# A minibinder against a *Leptobrachium leishanense* helical surface

The binder covers a mostly helical surface of the Required for excision 1-B domain-containing protein from *Leptobrachium leishanense*, where aromatic and aliphatic side chains lie among polar and charged ones. It is 72 residues long and meets this target through its second and third helices.

Target sequence: MPCDVHVDNDFRQLIQRFYELQTERVEAYRLFDEGHHAYLKSGPHYDFIQYRQLVHEITKAFNGINKELIQMKDRLREVYDRSDLSEHLEKMQEMEKEKLELTARLQIAKQNSQDHPNQEDYKEEVQILKHK

Starting binder: NSSSSSLEKQIEKLEEAAEKAASKTKDAEEILDVIEEALEEIIEEAGGELSPEDIRRLRQVAVYLYVSWVAQ

This is the structural model for those sequences.
Amino acid sequence: MPCDVHVDNDFRQLIQRFYELQTERVEAYRLFDEGHHAYLKSGPHYDFIQYRQLVHEITKAFNGINKELIQMKDRLREVYDRSDLSEHLEKMQEMEKEKLELTARLQIAKQNSQDHPNQEDYKEEVQILKHK
Amino acid sequence: NSSSSSLEKQIEKLEEAAEKAASKTKDAEEILDVIEEALEEIIEEAGGELSPEDIRRLRQVAVYLYVSWVAQ
Repeated sequence: MPCDVHVDNDFRQLIQRFYELQTERVEAYRLFDEGHHAYLKSGPHYDFIQYRQLVHEITKAFNGINKELIQMKDRLREVYDRSDLSEHLEKMQEMEKEKLELTARLQIAKQNSQDHPNQEDYKEEVQILKHK
Repeated sequence: NSSSSSLEKQIEKLEEAAEKAASKTKDAEEILDVIEEALEEIIEEAGGELSPEDIRRLRQVAVYLYVSWVAQ
């Protein structure tokens, strides 16, 4: 099928939307980290309800980004015959899933380290997770 | 070692609740609600037997489960 101007413009808009989603992802990670830091500083009266509300919002944002990326993968493969780009997006989603899980694991380790400041195992776990 | 064993049991309850919810729905908010309800029930029923540190760890584990199921 020959490509026309409208198909090229739609492809550019898809690529532009992809980069907008990455910007949203970066902001979500920043807010997640800042919110957890504030939560840890709120001890010994940890305001979990406020932190949970932030986590809920962050989770919805990541879920929405992921759903749009799935639609983009399908369009790249089905509409634009670009399975190479669709595969790159899939690999990126796998890496982002791992990064988000590691972020949450780091938060557990930071809470444990704060609660047990004399136990070297917890401090070591924080350092290991930070450098992954 | 009753405190550590009790915490591990409660973590397993949270993990099972998340897995069961995720098997029934792909709606992230429904999964989050199930995990939150399980956490609240654990704290209400077993909170007096868990140390404050164990409760804080349970809350962080619940957050981990919230975000883990989004990536699906």

Nothing here is measured: the structures and all effects on binding are computed predictions. Each variant applies a set of binder swaps to the current lead, the best design up to that point.

## Helix 3 and the target's Asp115 edge

Variant 1 is p.Ala28Leu/p.Arg56Thr/p.Gln60Ala. In the starting binder, Ala28 grazes target Asn63, Arg56 forms a salt bridge with target Asp115, and Gln60 hydrogen-bonds to target His36. Predicted affinity is far lower. The binder cannot be placed reliably, so blaming the loss of those polar links is only a guess.

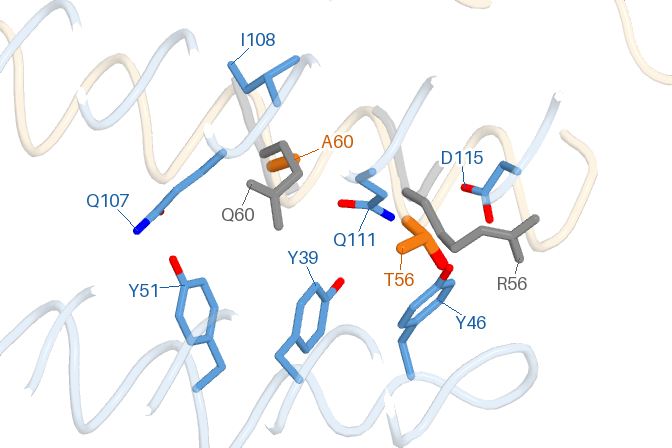
The p.Gln60Ala/p.Arg56Thr swaps near target Tyr46, Ile108, Gln111 and Asp115, with old side chains gray, new ones orange and target residues blue. Only one of the repeated predictions is pictured each time, with dashes for its possible hydrogen bonds; the text goes by what most predictions agree on, which may be fewer bonds.

Variant 2, p.Arg59Asp/p.Val61Arg/p.Ser68His, replaces an arginine resting on target Phe48 and two residues that skim target Ile108 and Glu101. It is far inferior by the score. Binder Asp59 still meets Phe48, but the other new side chains find no stable partner. The binder shifts, gaining polar links along helix 2 and losing the bond to target His36, perhaps in response to the rearranged charges.

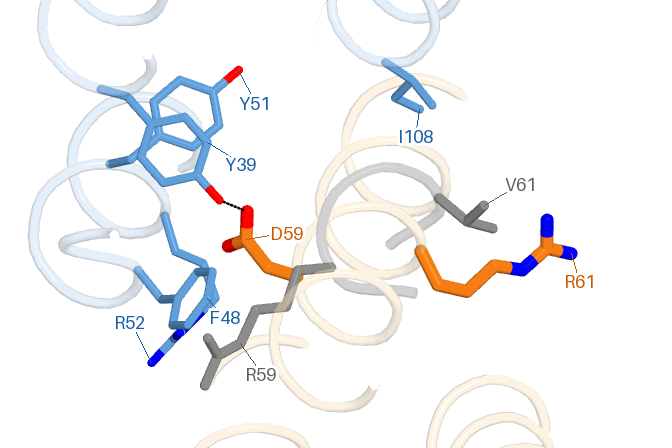
The p.Arg59Asp/p.Val61Arg swaps with target Phe48, Arg52 and Ile108.

In variant 3, p.Glu53Ser/p.Ser68Ile, the outgoing glutamate lies against target Asp115 and His116, and the outgoing serine hardly reaches target Glu101. The pair is predicted to strengthen binding and is carried forward in the current lead. Binder Ser53 keeps the Asp115 contact, while Ile68 settles against Glu101. Relief of repulsion between two acids, added packing, or both may account for the gain.

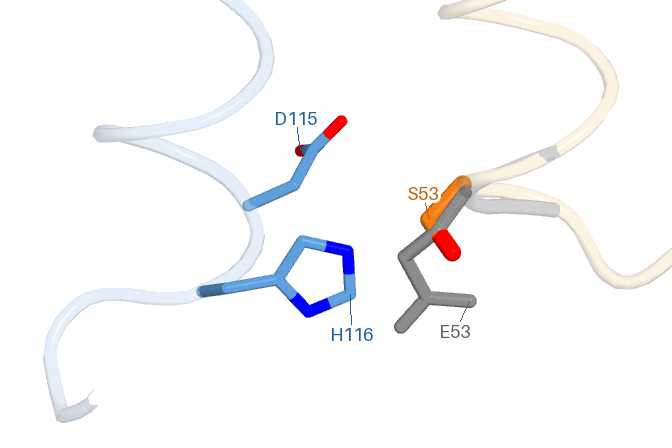
The p.Glu53Ser swap beside target Asp115 and His116.

Variant 4 applies p.Arg56Thr/p.Gln60Ala to this lead, where the two old residues still bond to target Asp115 and His36. Predicted affinity is lower. Binder Thr56 offers Asp115 a hydrogen bond in place of the salt bridge, and Ala60 touches only target Ile108. The shorter side chains probably give up both charge pairing and buried surface.

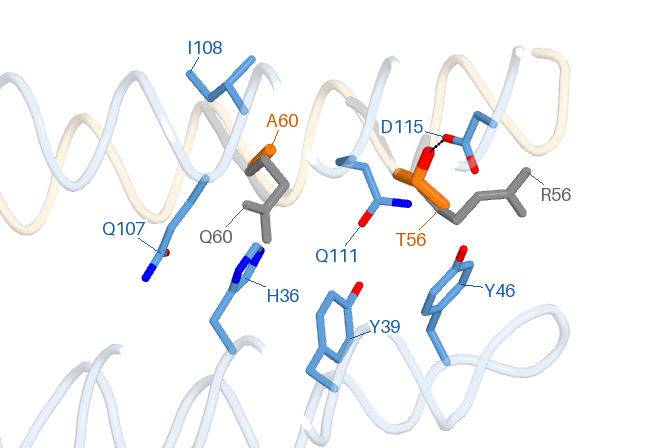
The p.Arg56Thr/p.Gln60Ala swaps among target His36, Tyr46, Ile108 and Asp115.

Variant 5 is p.Leu32Met/p.Arg56Ile/p.Gln72Tyr. Binder Leu32 leans on target His56 and Lys60, Arg56 pairs with target Asp115, and Gln72 hydrogen-bonds to the backbone of target Lys97. Together the swaps are predicted to weaken binding greatly. The methionine adds target Thr59, but the isoleucine retains only target Tyr46 and the tyrosine just brushes Lys97. Losing polar anchors at both ends of helix 3 is a plausible cause.

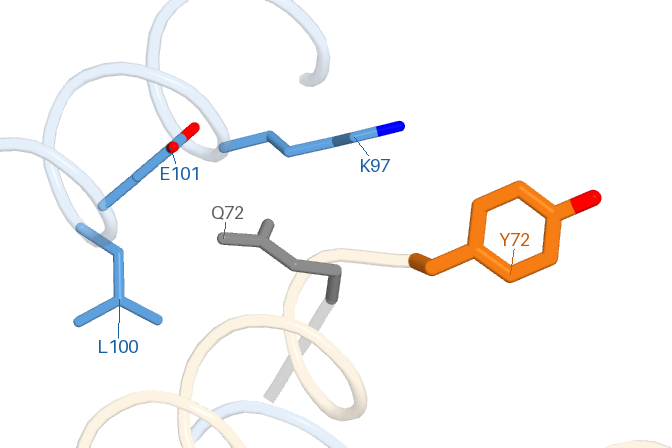
The p.Gln72Tyr swap near target Lys97, Leu100 and Glu101.

Variant 6, p.Glu40Arg/p.Ser53Tyr/p.Val61Ile, alters a salt bridge to target Arg52, a contact with target Asp115 and a glancing touch on target Ile108. Predicted affinity is about the same, and the lead stays. Binder Arg40 now puts a like charge near Arg52, Tyr53 reaches target His116 as well as Asp115, and Ile61 remains peripheral. Gains and losses may cancel.

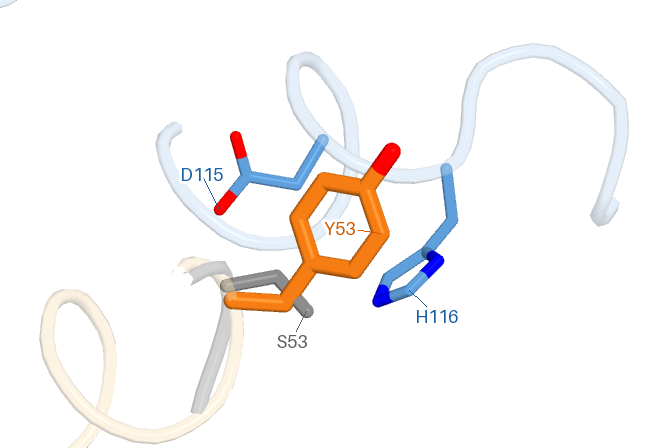
The p.Ser53Tyr swap with target Asp115 and His116.

## The central hydrophobic patch and its borders

Variant 7 is p.Glu29Trp/p.Val63Trp. Binder Glu29 pairs with target Lys60, while Val63 nestles among target Phe32, Phe48, Tyr51 and Val55. By the score, the result is far inferior. No dependable binding geometry emerges; tryptophan may be too large for the valine's enclosed site, although the salt bridge is removed too.

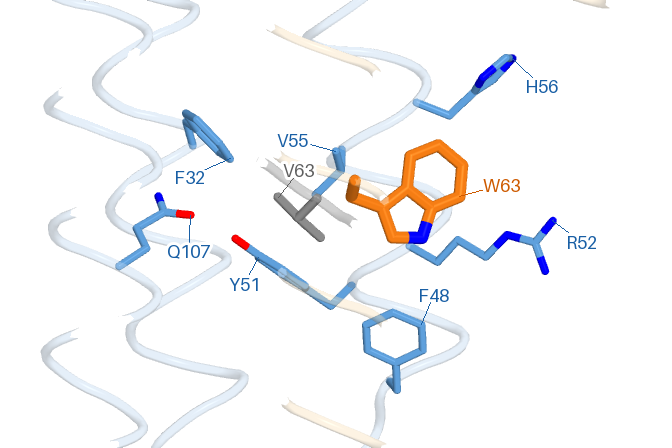
The p.Val63Trp swap amid target Phe32, Phe48, Tyr51 and Val55.

Variant 8, p.Glu29Gln/p.Leu32Ile/p.Val67Tyr, changes two neighbors of target Lys60 and a valine touching target Phe32, Leu100 and Ala104. Predicted affinity is much lower, and the binder's placement is uncertain. Crowding by the tyrosine ring is one possibility, but its effect is not isolated.

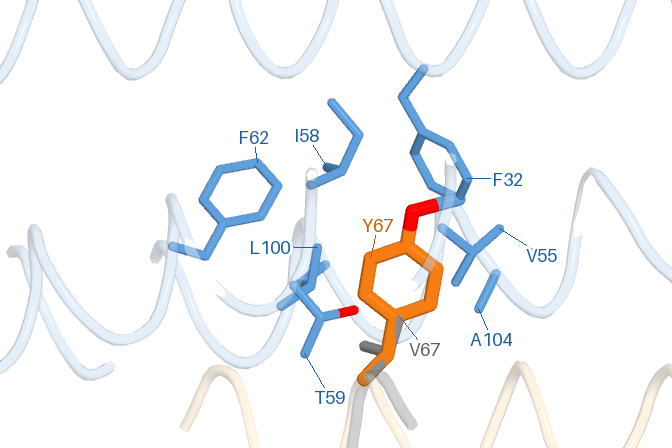
The p.Val67Tyr swap facing target Phe32, Leu100 and Ala104.

In variant 9, p.Arg56Gln/p.Ala71Val, the old arginine bridges to target Asp115 and the alanine sits against target Thr59 and Phe62. This combination is predicted to weaken binding sharply. The valine adds target Leu100, but the glutamine keeps only target Tyr46, and helix 2 loses salt bridges to target Lys60 and Arg52. The missing charge could be responsible, as could extra bulk nudging the binder aside.

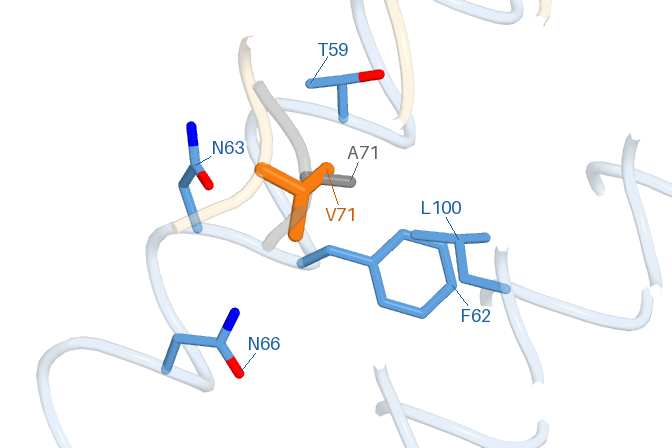
The p.Ala71Val swap beside target Thr59, Phe62 and Leu100.

Variant 10, p.Arg57Ile/p.Gln72His, replaces residues that contact target Asn112 and Lys97, respectively. It is roughly level with the current lead by the score and is not kept. The isoleucine lies against target Gln111 and Asn112, and the histidine preserves the hydrogen bond to the Lys97 backbone, which may explain the tolerance.

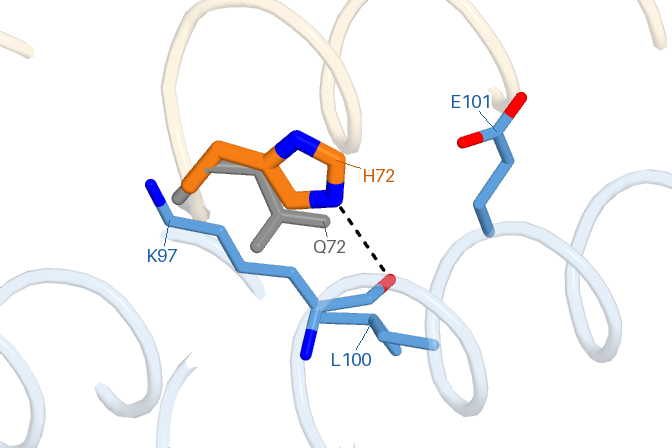
The p.Gln72His swap with target Lys97, Leu100 and Glu101.

Variant 11 is p.Glu36Lys/p.Arg59Tyr/p.Tyr66His. Binder Glu36 forms a salt bridge with target Arg52, Arg59 rests on target Phe48, and Tyr66 covers target Val55 and His56. Predicted affinity is far lower. There is no trustworthy complex to inspect, though a lysine facing Arg52 would be expected to turn attraction into repulsion.

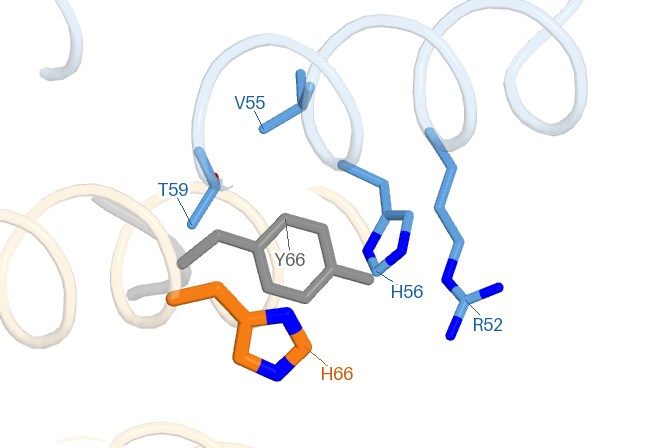
The p.Tyr66His swap near target Arg52, Val55, His56 and Thr59.

Variant 12, p.Leu32Ile/p.Arg57Glu, changes the leucine on target His56 and Lys60 and the arginine on target Asn112. Predicted affinity is essentially unchanged, so the lead stands. The isoleucine keeps both partners, while the glutamate only skims target Ile108 and Asn112. Binder position 57 appears not to need a positive charge.

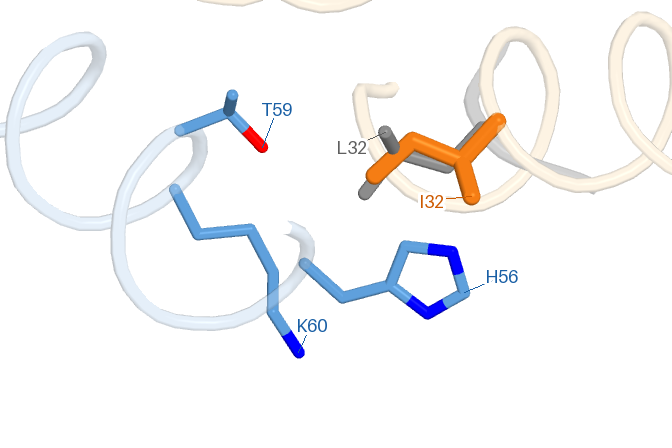
The p.Leu32Ile swap alongside target His56, Thr59 and Lys60.

Variant 13 is p.Arg57Thr/p.Gln60Leu/p.Val67Leu. Binder Arg57 touches target Asn112, Gln60 bonds to target His36 while lying on Ile108 and Gln111, and binder Val67 meets target Phe32, Leu100 and Ala104. Predicted affinity is higher, and all three swaps join the current lead.

The threonine hydrogen-bonds to Asn112. Binder Leu60 gives up the His36 bond but reaches target Tyr39, Phe48 and Tyr51, and binder Leu67 trades Ala104 for target Val55 and Thr59. Fuller packing of this nonpolar surface probably outweighs the loss of some helix 2 contacts, including the salt bridge to target Lys60. No single swap can be given the credit.

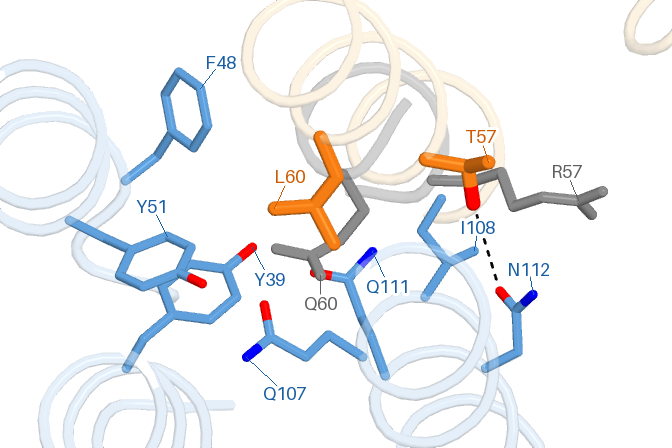
The p.Gln60Leu/p.Arg57Thr swaps among target Tyr39, Phe48, Tyr51 and Asn112.

## The binder's C-terminus and the helix 2 flank

Variant 14 is p.Leu32Ile/p.Val70Leu/p.Gln72Asn. Binder Leu32 touches target His56, Val70 rests on target Thr59 and Asn63, and Gln72 contacts target Lys97 and makes a backbone hydrogen bond to target Asn66. The variant is inferior by the score. The asparagine keeps the glutamine's contacts, the isoleucine nearly loses His56, and the leucine exchanges packing on Asn63 for a backbone hydrogen bond. Binder Leu60 also leaves target Phe48, suggesting that helix 3 sits differently.

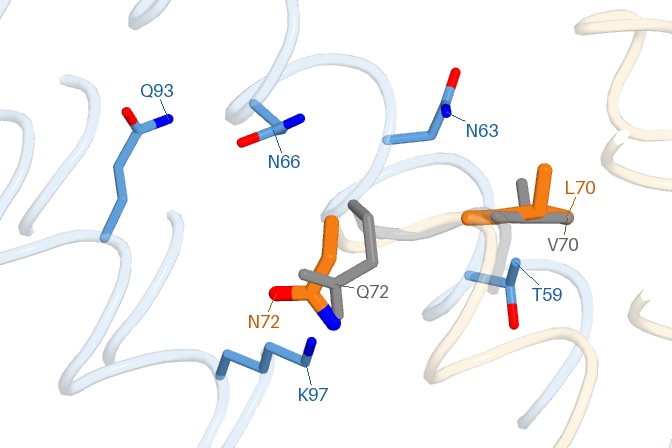
The p.Gln72Asn/p.Val70Leu swaps with target Thr59, Asn63, Asn66 and Lys97.

Variant 15, p.Ser2Asn/p.Val70Leu, changes a loop serine with no lasting target contact and the same valine on target Thr59 and Asn63. It is predicted to weaken binding. Binder Asn2 has no stable partner either, and Leu70 repeats its exchange at Asn63. That points to the leucine as the likely cause, perhaps because it fits this site less well than the compact valine.

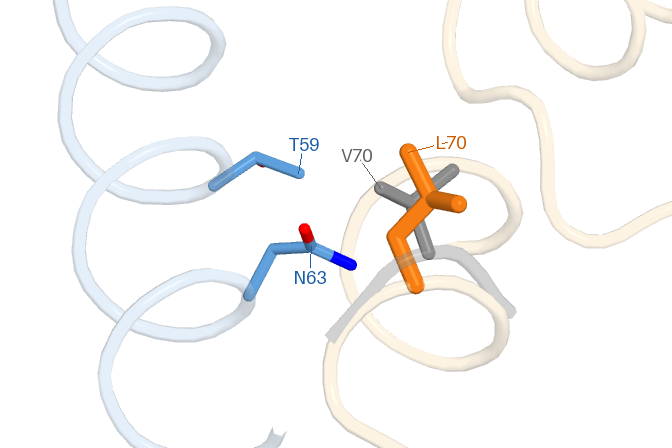
The p.Val70Leu swap beside target Thr59 and Asn63.

In variant 16, p.Glu36Arg/p.Gln72His, the old glutamate pairs with target Arg52 and the glutamine engages target Asn66 and Lys97. Predicted affinity is far lower. The arginine finds no steady partner, and the histidine keeps Lys97 but not the Asn66 bond. Since histidine is tolerated in variant 10, albeit in an earlier lead, the charge reversal is the stronger suspect.

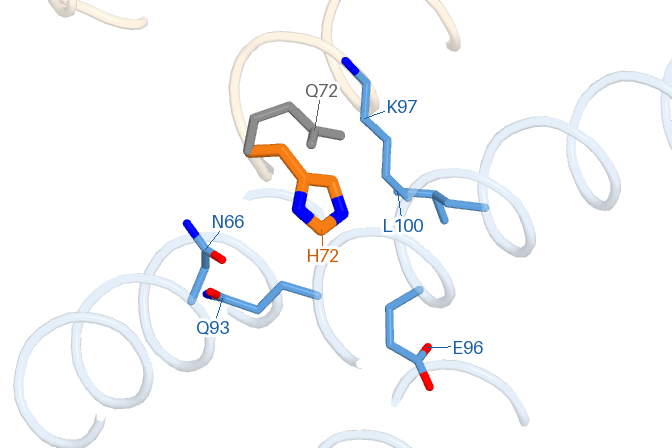
The p.Gln72His swap near target Asn66, Lys97 and Leu100.

Variant 17, p.Tyr66Met/p.Val70Leu/p.Gln72Asn, replaces the tyrosine lying across target His56 and Thr59, along with the valine by target Asn63 and the glutamine by target Lys97. It is far inferior by the score, and no reliable complex is modelled. The latter two swaps also occur in variant 14, with a milder loss, so removing the aromatic ring may add to the damage.

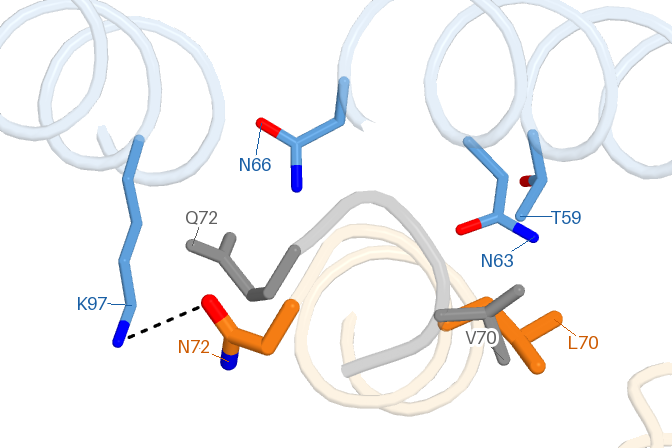
The p.Gln72Asn/p.Val70Leu swaps facing target Thr59, Asn63, Asn66 and Lys97.

## The whole interface

The best design is variant 13, which carries p.Glu53Ser/p.Arg57Thr/p.Gln60Leu/p.Val67Leu/p.Ser68Ile. Its predicted affinity is far higher than that of the starting binder, and its interface is modelled with confidence.

Final binder: NSSSSSLEKQIEKLEEAAEKAASKTKDAEEILDVIEEALEEIIEEAGGELSPSDIRTLRLVAVYLYLIWVAQ

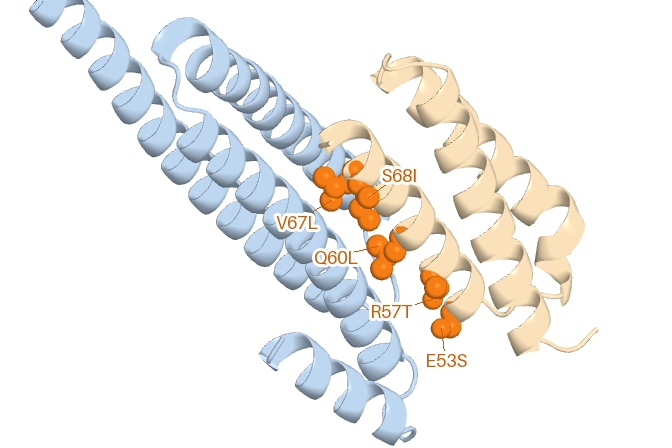
The final complex, with the target pale blue, the binder pale orange and side chains that differ from the start as orange spheres.

The predictions favor a binder whose helix 3 presents medium-sized aliphatic side chains, Leu60, Val63 and Leu67, to the target patch formed by Phe32, Tyr39, Phe48, Tyr51, Val55 and Leu100. Binder Tyr64 and Tyr66 flank this core, the former hydrogen-bonding to target Tyr51 and Gln107. Binder Ile68 and the compact Val70 and Ala71 extend the packing.

Around the core, they favor complementary charges: binder Arg56 against target Asp115, and binder Glu36 against target Arg52. Small hydroxyl side chains at binder positions 53 and 57 bond to target Asp115 and Asn112, though both positions seem tolerant.

The changes to avoid in the binder are replacing Arg56 or Tyr66, a positive charge at 36, large aromatics at 63 or 67, and leucine at 70. Only the last comes close to being tested alone; the other cautions are inferred from combined swaps.